# Editing a nanobody against a bacterial DUF309 protein

The target is a bacterial protein containing a DUF309 domain.

Target sequence: MDALPLALRQGVEEFNRAYFFEAHETLEDLWRETHGPLRTFYQGLIQLAVGFYHLTNGNRRGAQNLLAKGLDKLEGFLPRCQEIDVAALYRDTRHWLERVKAAAPQETLAVDPAQLPKISWVRGEQITV

Starting nanobody: QVQLQESGGGLVQAGGSLRLSCAASGSLIGVQVEGWYRQAPGKQRELVAAIFNNGDTLYANSVKGRFTISRDNAANTVYLQMNSLKPEDTAVYYCNVYIILPGNPSYDYWGQGTQVTVSS

Co-folded model of the target and the binder:
């Protein structure tokens, strides 16, 4: 029975409230103490938090760069990792990334924080059939 | 419960093509993403391609432009068309179906795997 780190739960809660700067700080503290493959998973989450921070502050190039890097790291953790629905987070974030990439240089992106991706918890089993 | 039946693997010469199939049956409510993973001897399993429930697709960089994932919803079957095969594509290929049900239990169903061997 594996207990999830408290810092992970806190970082996810902050992320879901669109407190992206706080989320990245919380997840960086977790990342610093993490070894092995999960270090990359947390780095991916951090990069999404920083990417959405940039997006909500109007830095589209920063958002594009960080969201892309975060998605690259999360690919290895599809579809689920650490009781997190990585598939949903990946899909929803990629949707935003493509929107940012497609926007004209002068276009103002309407960023409603309530419409940004959420990190969802799932309980899971792997089943070989 | 979900059952998966993989097929289409085999031995093929470099430059050749194969089509893998993953037929799913049972309770398929809540499918979020379906995918193909592969594992070569001595290596970790890696994502090859995925198709999400909204139709979006994702490909590993090493297979972009050569492999195509598709879904036939009427047959509950996911296909992986593999063209321009290289020896480095040699691996056991696994079908994966990811399901979330009400109340947030989730299930990762894996097939038994099908061997793909690409000779030089």
């Amino acid at each position: 029975m594996d207990a999830l780190p408290l810092a992970l739960r806190q970082g996810v809660e902050e992320f879901n409230r669109a407190y992206f700067f706080e989320a990245h700080e919380t997840l960086e503290d977790l990342w610093r103490e993490t070894h092995g493959p999960l270090r990359t998973f947390y780095q991916g989450l951090i990069q999404l938090a920083v990417g959405f921070y940039h997006l909500t502050n109007g830095n589209r190039r920063g958002a594009q760069n960080l969201l892309a890097k975060g998605l690259d790291k999360l690919e290895g953790f599809l579809p689920r990792c650490q009781e997190i629905d990585v598939a949903a987070l990946y899909r929803d974030t990629r949707h935003w990334l493509e929107r940012v990439k497609a926007a004209a240089p002068q276009e103002t992106l309407a960023v409603d924080p309530a419409q940004l991706p959420k990190i969802s918890w799932v309980r899971g089993e792997q089943i070989t059939v | 419960q979900v059952q998966l039946q993989e097929s289409g693997g085999g031995l093929v010469q470099a430059g050749g093509s194969l089509r893998l199939s993953c037929a799913a049956s049972g309770s398929l409510i809540g499918v979020q993403v379906e995918g193909w993973y592969r594992q070569a001897p001595g290596k970790q399993r890696e994502l090859v391609a995925a198709i999400f429930n909204n139709g979006d697709t994702l490909y590993a960089n090493s297979v972009k432009g050569r492999f195509t994932i598709s879904r036939d919803n009427a047959a509950n079957t996911v296909y992986l068309q593999m063209n321009s095969l290289k020896p480095e594509d040699t691996a056991v290929y696994y079908c994966n179906v990811y399901i979330i049900l009400p109340g947030n239990p989730s299930y990762d169903y894996w097939g038994q795997g099908t061997q793909v061997t690409v000779s030089s």

The site on the target includes a surface of helices and loops, from Glu75 to His95, and an extended stretch of strand and loop, from Trp121 to Val129. Residues are numbered sequentially along each chain, rather than by an antibody scheme.

All structures and outcomes here come from computational prediction, not measurement. Each mutant is made from, and compared with, the best design so far, called the template.

## 1. L58F

Problem: Binder Leu58, in CDR2, rests against target Glu75 and Tyr90. What does L58F do?

Solution: It is predicted to weaken binding. The mutant has no reliable placement on the target, so its contacts are unknown. The rigid ring may fit less easily than leucine.

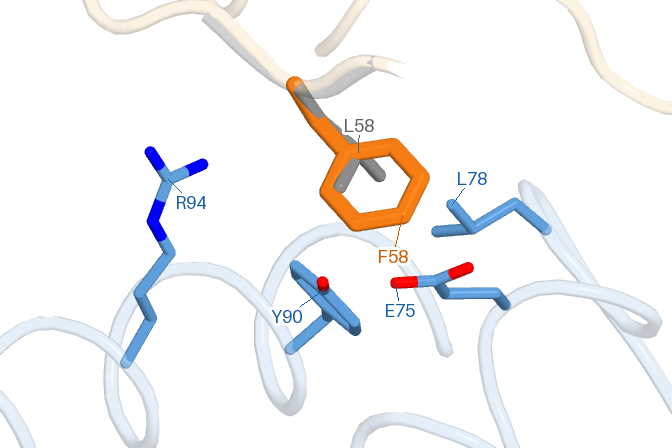
L58F laid onto the template's pose near target Glu75 and Tyr90, with the old side chain gray, the new one orange and target residues blue. Throughout, dashed lines are the polar contacts of just the one model drawn; the description keeps to bonds found in a majority of the models.

## 2. S106Y

Problem: In CDR3, Ser106 touches target Val122 and hydrogen-bonds to Arg80 and the backbones of Arg123 and Glu125. How does S106Y fare?

Solution: The mutant ranks worse, and its binding geometry is uncertain. Tyrosine keeps a hydroxyl but probably holds it too far out to replace serine's side-chain bonds.

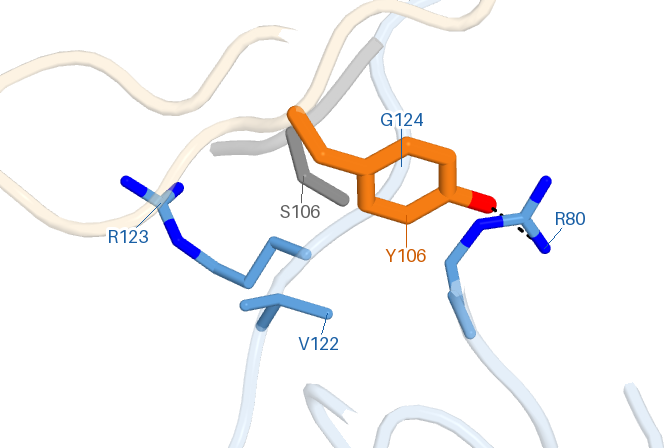
S106Y with target Arg80, Val122, Arg123 and Gly124.

## 3. F52N

Problem: CDR2's Phe52 lies against target Ala87, Tyr90 and Arg91. What follows from F52N?

Solution: The edit is predicted to be harmful, so the starting design remains the template. No dependable complex emerges, but a small polar amide presumably covers this helical patch less well than a phenyl ring.

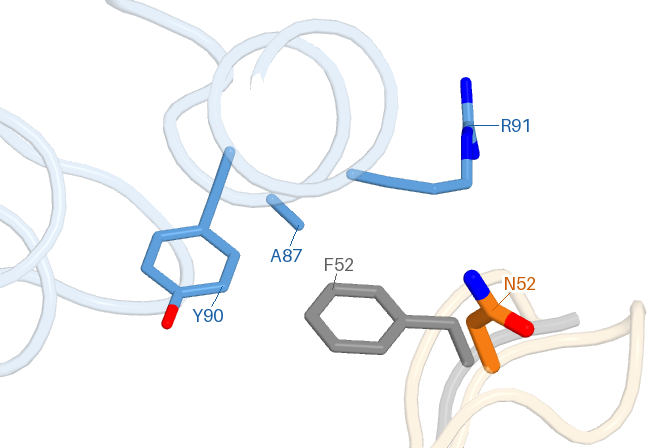
F52N laid onto the template's pose beside target Ala87, Tyr90 and Arg91.

## 4. D108A

Problem: Asp108, in CDR3, forms a salt bridge with target Arg80, touches Pro79 and Gln126, and pairs its backbone with Glu125 and Ile127. What is the effect of D108A?

Solution: It is predicted to be helpful, and this mutant becomes the template. Ala108 gives up the salt bridge and packing but keeps the backbone bonds, while binder Ser106 gains a backbone hydrogen bond to target Arg80. Removing the carboxylate may free that arginine to settle elsewhere, or spare the cost of stripping water from a charge.

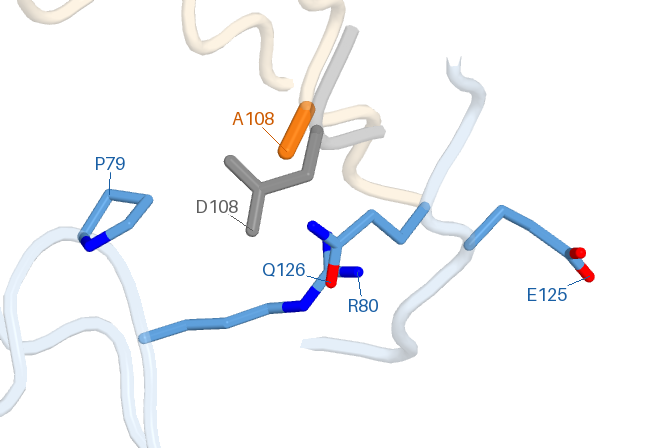
D108A with target Pro79, Arg80, Glu125 and Gln126.

## 5. V33S

Problem: Val33, in CDR1, only grazes target Pro79 and Ala87. How does V33S compare with the template?

Solution: It ranks far worse and cannot be placed with confidence. Valine's light contacts hardly explain so large an effect. Its nonpolar bulk may also support neighboring binder residues.

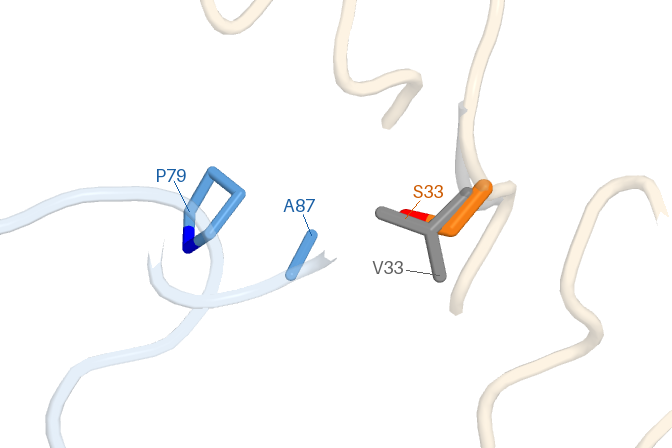
V33S laid onto the template's pose near target Pro79 and Ala87.

## 6. L58Y

Problem: L58Y puts a phenol ring where binder Leu58 meets target Glu75 and Tyr90. What happens?

Solution: Binding is predicted to weaken greatly. The model gives no trustworthy contacts, though an aromatic ring may again be too bulky, even with a hydroxyl to offer.

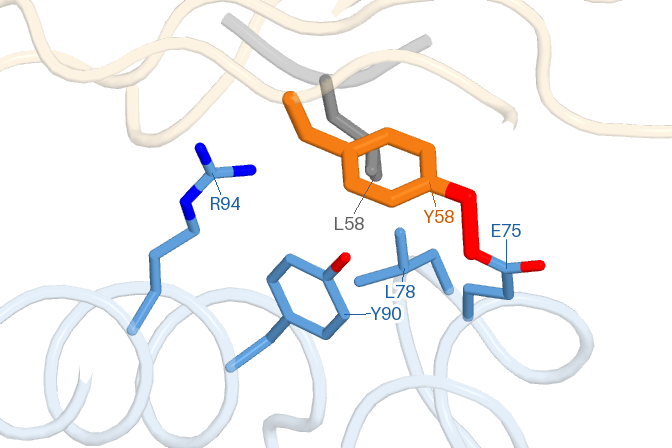
L58Y with target Glu75, Leu78, Tyr90 and Arg94.

## 7. F52L

Problem: F52L swaps the binder's ring against target Ala87, Tyr90 and Arg91 for a branched hydrocarbon. How does the mutant rank?

Solution: It ranks far worse, with its position on the target unresolved. Hydrophobicity alone seems insufficient, which suggests that phenylalanine's size or flat face matters.

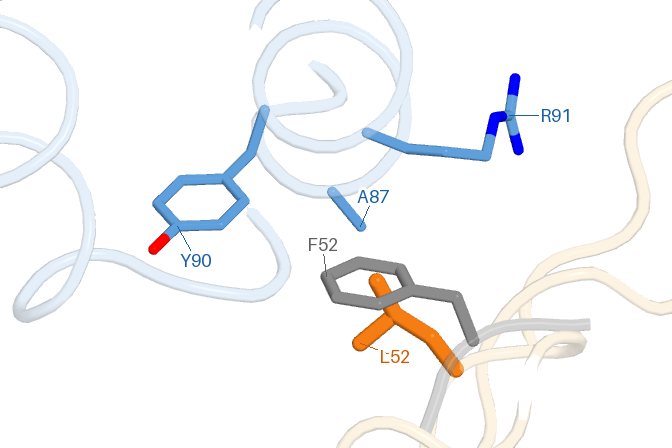
F52L with target Ala87, Tyr90 and Arg91.

## 8. L58R

Problem: Binder Leu58 contacts target Tyr90 and the acidic Glu75. What does the positive charge of L58R bring?

Solution: The edit is predicted to be very harmful. A salt bridge to Glu75 is conceivable, but no reliable structure supports one. Arginine may be too long and polar for this spot.

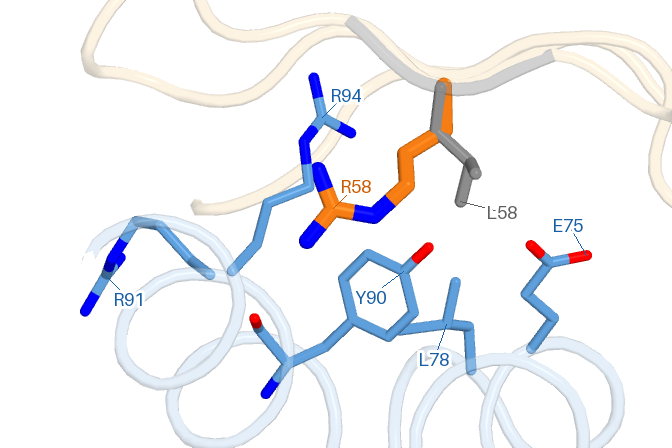
L58R laid onto the template's pose near target Glu75, Tyr90, Arg91 and Arg94.

## 9. G103D

Problem: In the starting design, the backbone of CDR3's Gly103 hydrogen-bonds to target Arg123. What does G103D do to the template?

Solution: It is predicted to weaken binding sharply, and the new contacts are uncertain. Glycine allows backbone angles that other residues resist, so aspartate may distort the loop despite the positive charge nearby.

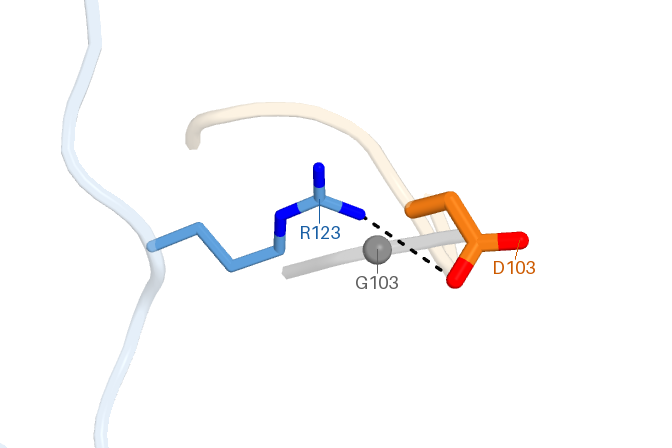
G103D with target Arg123.

## 10. L58F

Problem: Binder Leu58 still touches target Glu75 and Tyr90. How does L58F fare on a template carrying D108A?

Solution: The mutant ranks far worse and again lacks a credible bound arrangement. Phenylalanine loses on both templates, which points to a local misfit.

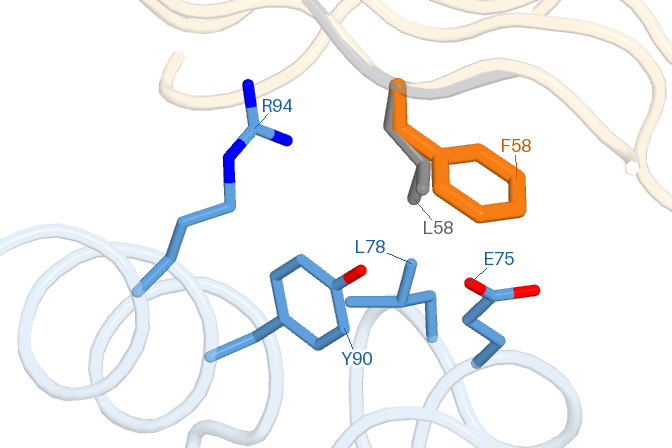
L58F laid onto the template's pose near target Glu75, Leu78, Tyr90 and Arg94.

## 11. Y109R

Problem: Tyr109, in CDR3, leans on target Ile127. What is the outcome of Y109R?

Solution: This edit is predicted to be strongly harmful. The complex is too uncertain to read, but a flexible, charged side chain is probably a poorer partner for isoleucine than an aromatic ring.

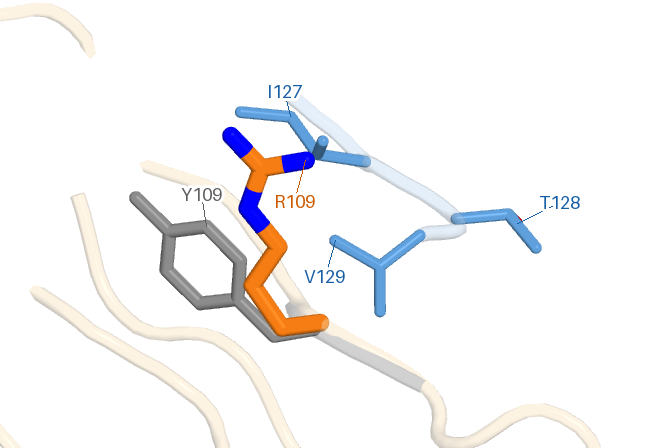
Y109R laid onto the template's pose beside target Ile127, Thr128 and Val129.

## 12. F52S

Problem: F52S places serine where binder Phe52 meets target Ala87, Tyr90 and Arg91. How does binding respond?

Solution: It is predicted to weaken greatly, and no convincing placement appears. Like asparagine and leucine, serine lacks the broad ring that this patch seems to favor.

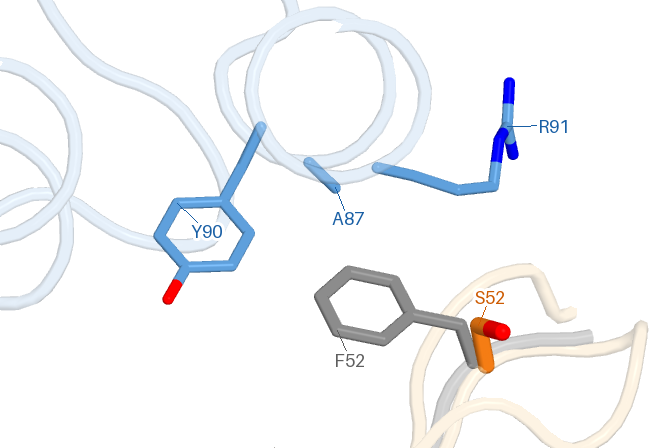
F52S laid onto the template's pose beside target Ala87, Tyr90 and Arg91.

## 13. I100L

Problem: CDR3's Ile100 sits against target Asp85. What happens with its isomer, in I100L?

Solution: The mutant ranks far worse, with no well-defined interface. The known contact does not explain this. Isoleucine's branch close to the backbone may help keep CDR3 extended.

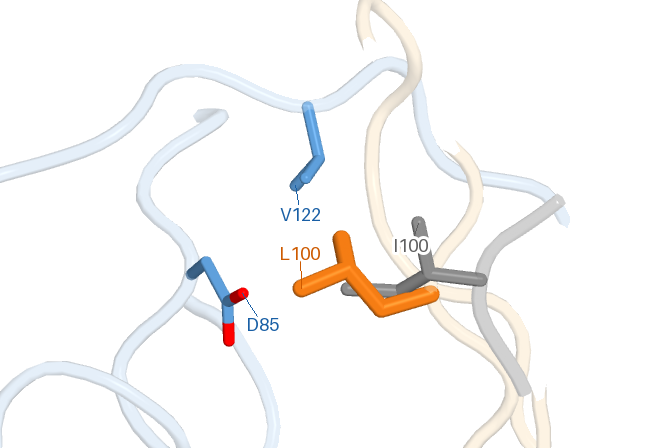
I100L laid onto the template's pose near target Asp85 and Val122.

## 14. V33M

Problem: Binder Val33 makes only glancing contact with target Pro79 and Ala87. How does V33M compare with the template?

Solution: It is predicted to strengthen binding greatly, and the edit joins D108A in the template. Met33 packs against target Leu78, Pro79 and Ala87. Elsewhere, binder Tyr98 gains a hydrogen bond to target Asp85, while binder Tyr107 loses contact with target Ile127. The longer nonpolar side chain probably fills space that valine scarcely reaches and serine would leave open.

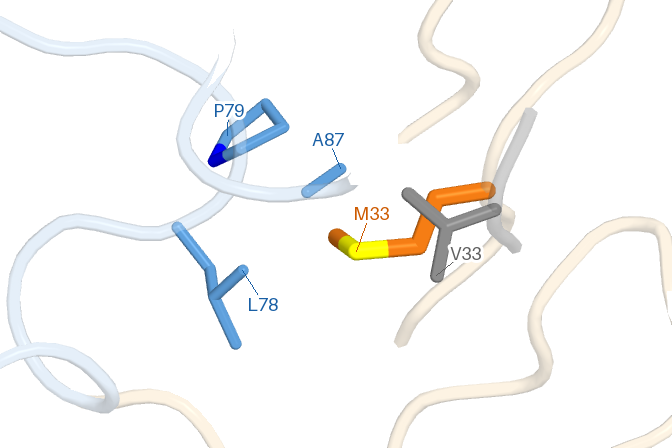
V33M with target Leu78, Pro79 and Ala87.

## 15. N96V

Problem: Asn96, at the base of CDR3, brushes target Pro79. What does N96V do?

Solution: It is predicted to be harmful and is not kept. Val96 makes no consistent target contact, and binder Ala108 loses the contact with target Gln126 that it has in this template. These small changes offer little explanation, though asparagine may help organize the loop.

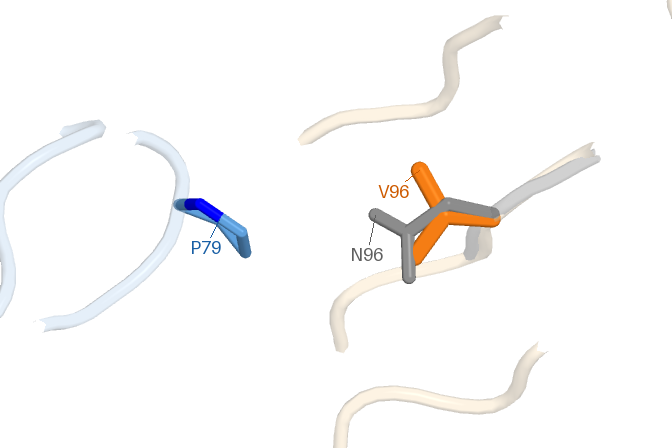
N96V with target Pro79.

## 16. L58V

Problem: L58V shortens the binder side chain lying against target Glu75 and Tyr90. How does the mutant rank?

Solution: It ranks about the same, so the edit is predicted to be harmless, and the template retains leucine. Val58 keeps both contacts, although binder Ala108 again loses its packing against target Gln126. A compact aliphatic group apparently fits where rings and arginine do not.

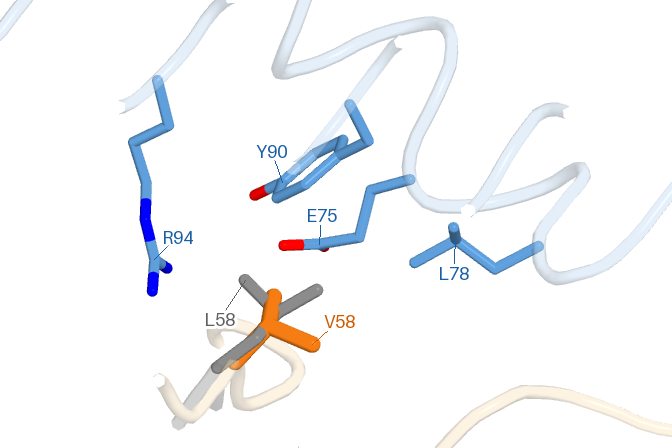
L58V with target Glu75, Leu78, Tyr90 and Arg94.

## What the target wants from a binder

The best design carries V33M and D108A. It ranks far better than the start, and its interface is predicted with confidence.

Final nanobody: QVQLQESGGGLVQAGGSLRLSCAASGSLIGVQMEGWYRQAPGKQRELVAAIFNNGDTLYANSVKGRFTISRDNAANTVYLQMNSLKPEDTAVYYCNVYIILPGNPSYAYWGQGTQVTVSS

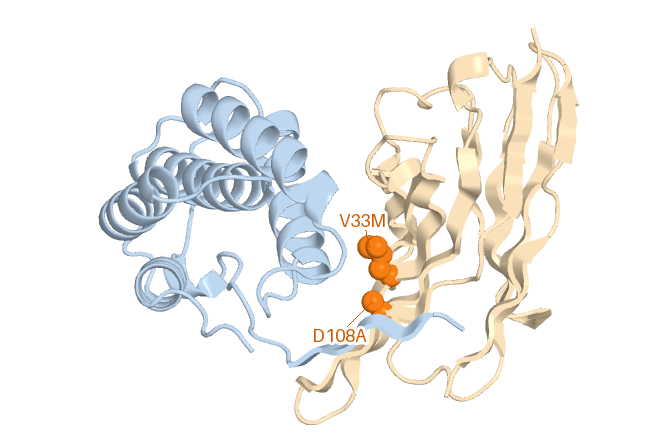
The final complex, with the target pale blue, the binder pale orange and the side chains from V33M and D108A as orange spheres.

On the target's helices and adjoining loop, the predictions favor closely fitted nonpolar side chains. Binder position 33 does best with methionine's reach toward target Leu78, Pro79 and Ala87. Position 52 favors phenylalanine against target Ala87, Tyr90 and Arg91, and position 58 accepts leucine or valine. Polar contacts, untested by edits, surround this packing: binder Tyr98 bonds to target Asp85, and binder Asn53, Asn54 and Asp56 engage target Arg91, His95 and Arg94, respectively.

Along the target's extended stretch, the models favor backbone pairing, through binder Asn104, Ser106, Ala108 and Trp110. In CDR3 they prefer asparagine at 96, isoleucine at 100, glycine at 103, serine at 106 and tyrosine at 109, each over the single alternative tried. Alanine outranks aspartate at 108, even at the cost of a salt bridge.

The predictions argue against serine at binder position 33, smaller nonaromatic residues at 52, rings or arginine at 58, a bulky ring at 106, and the charges tried at 103 and 109.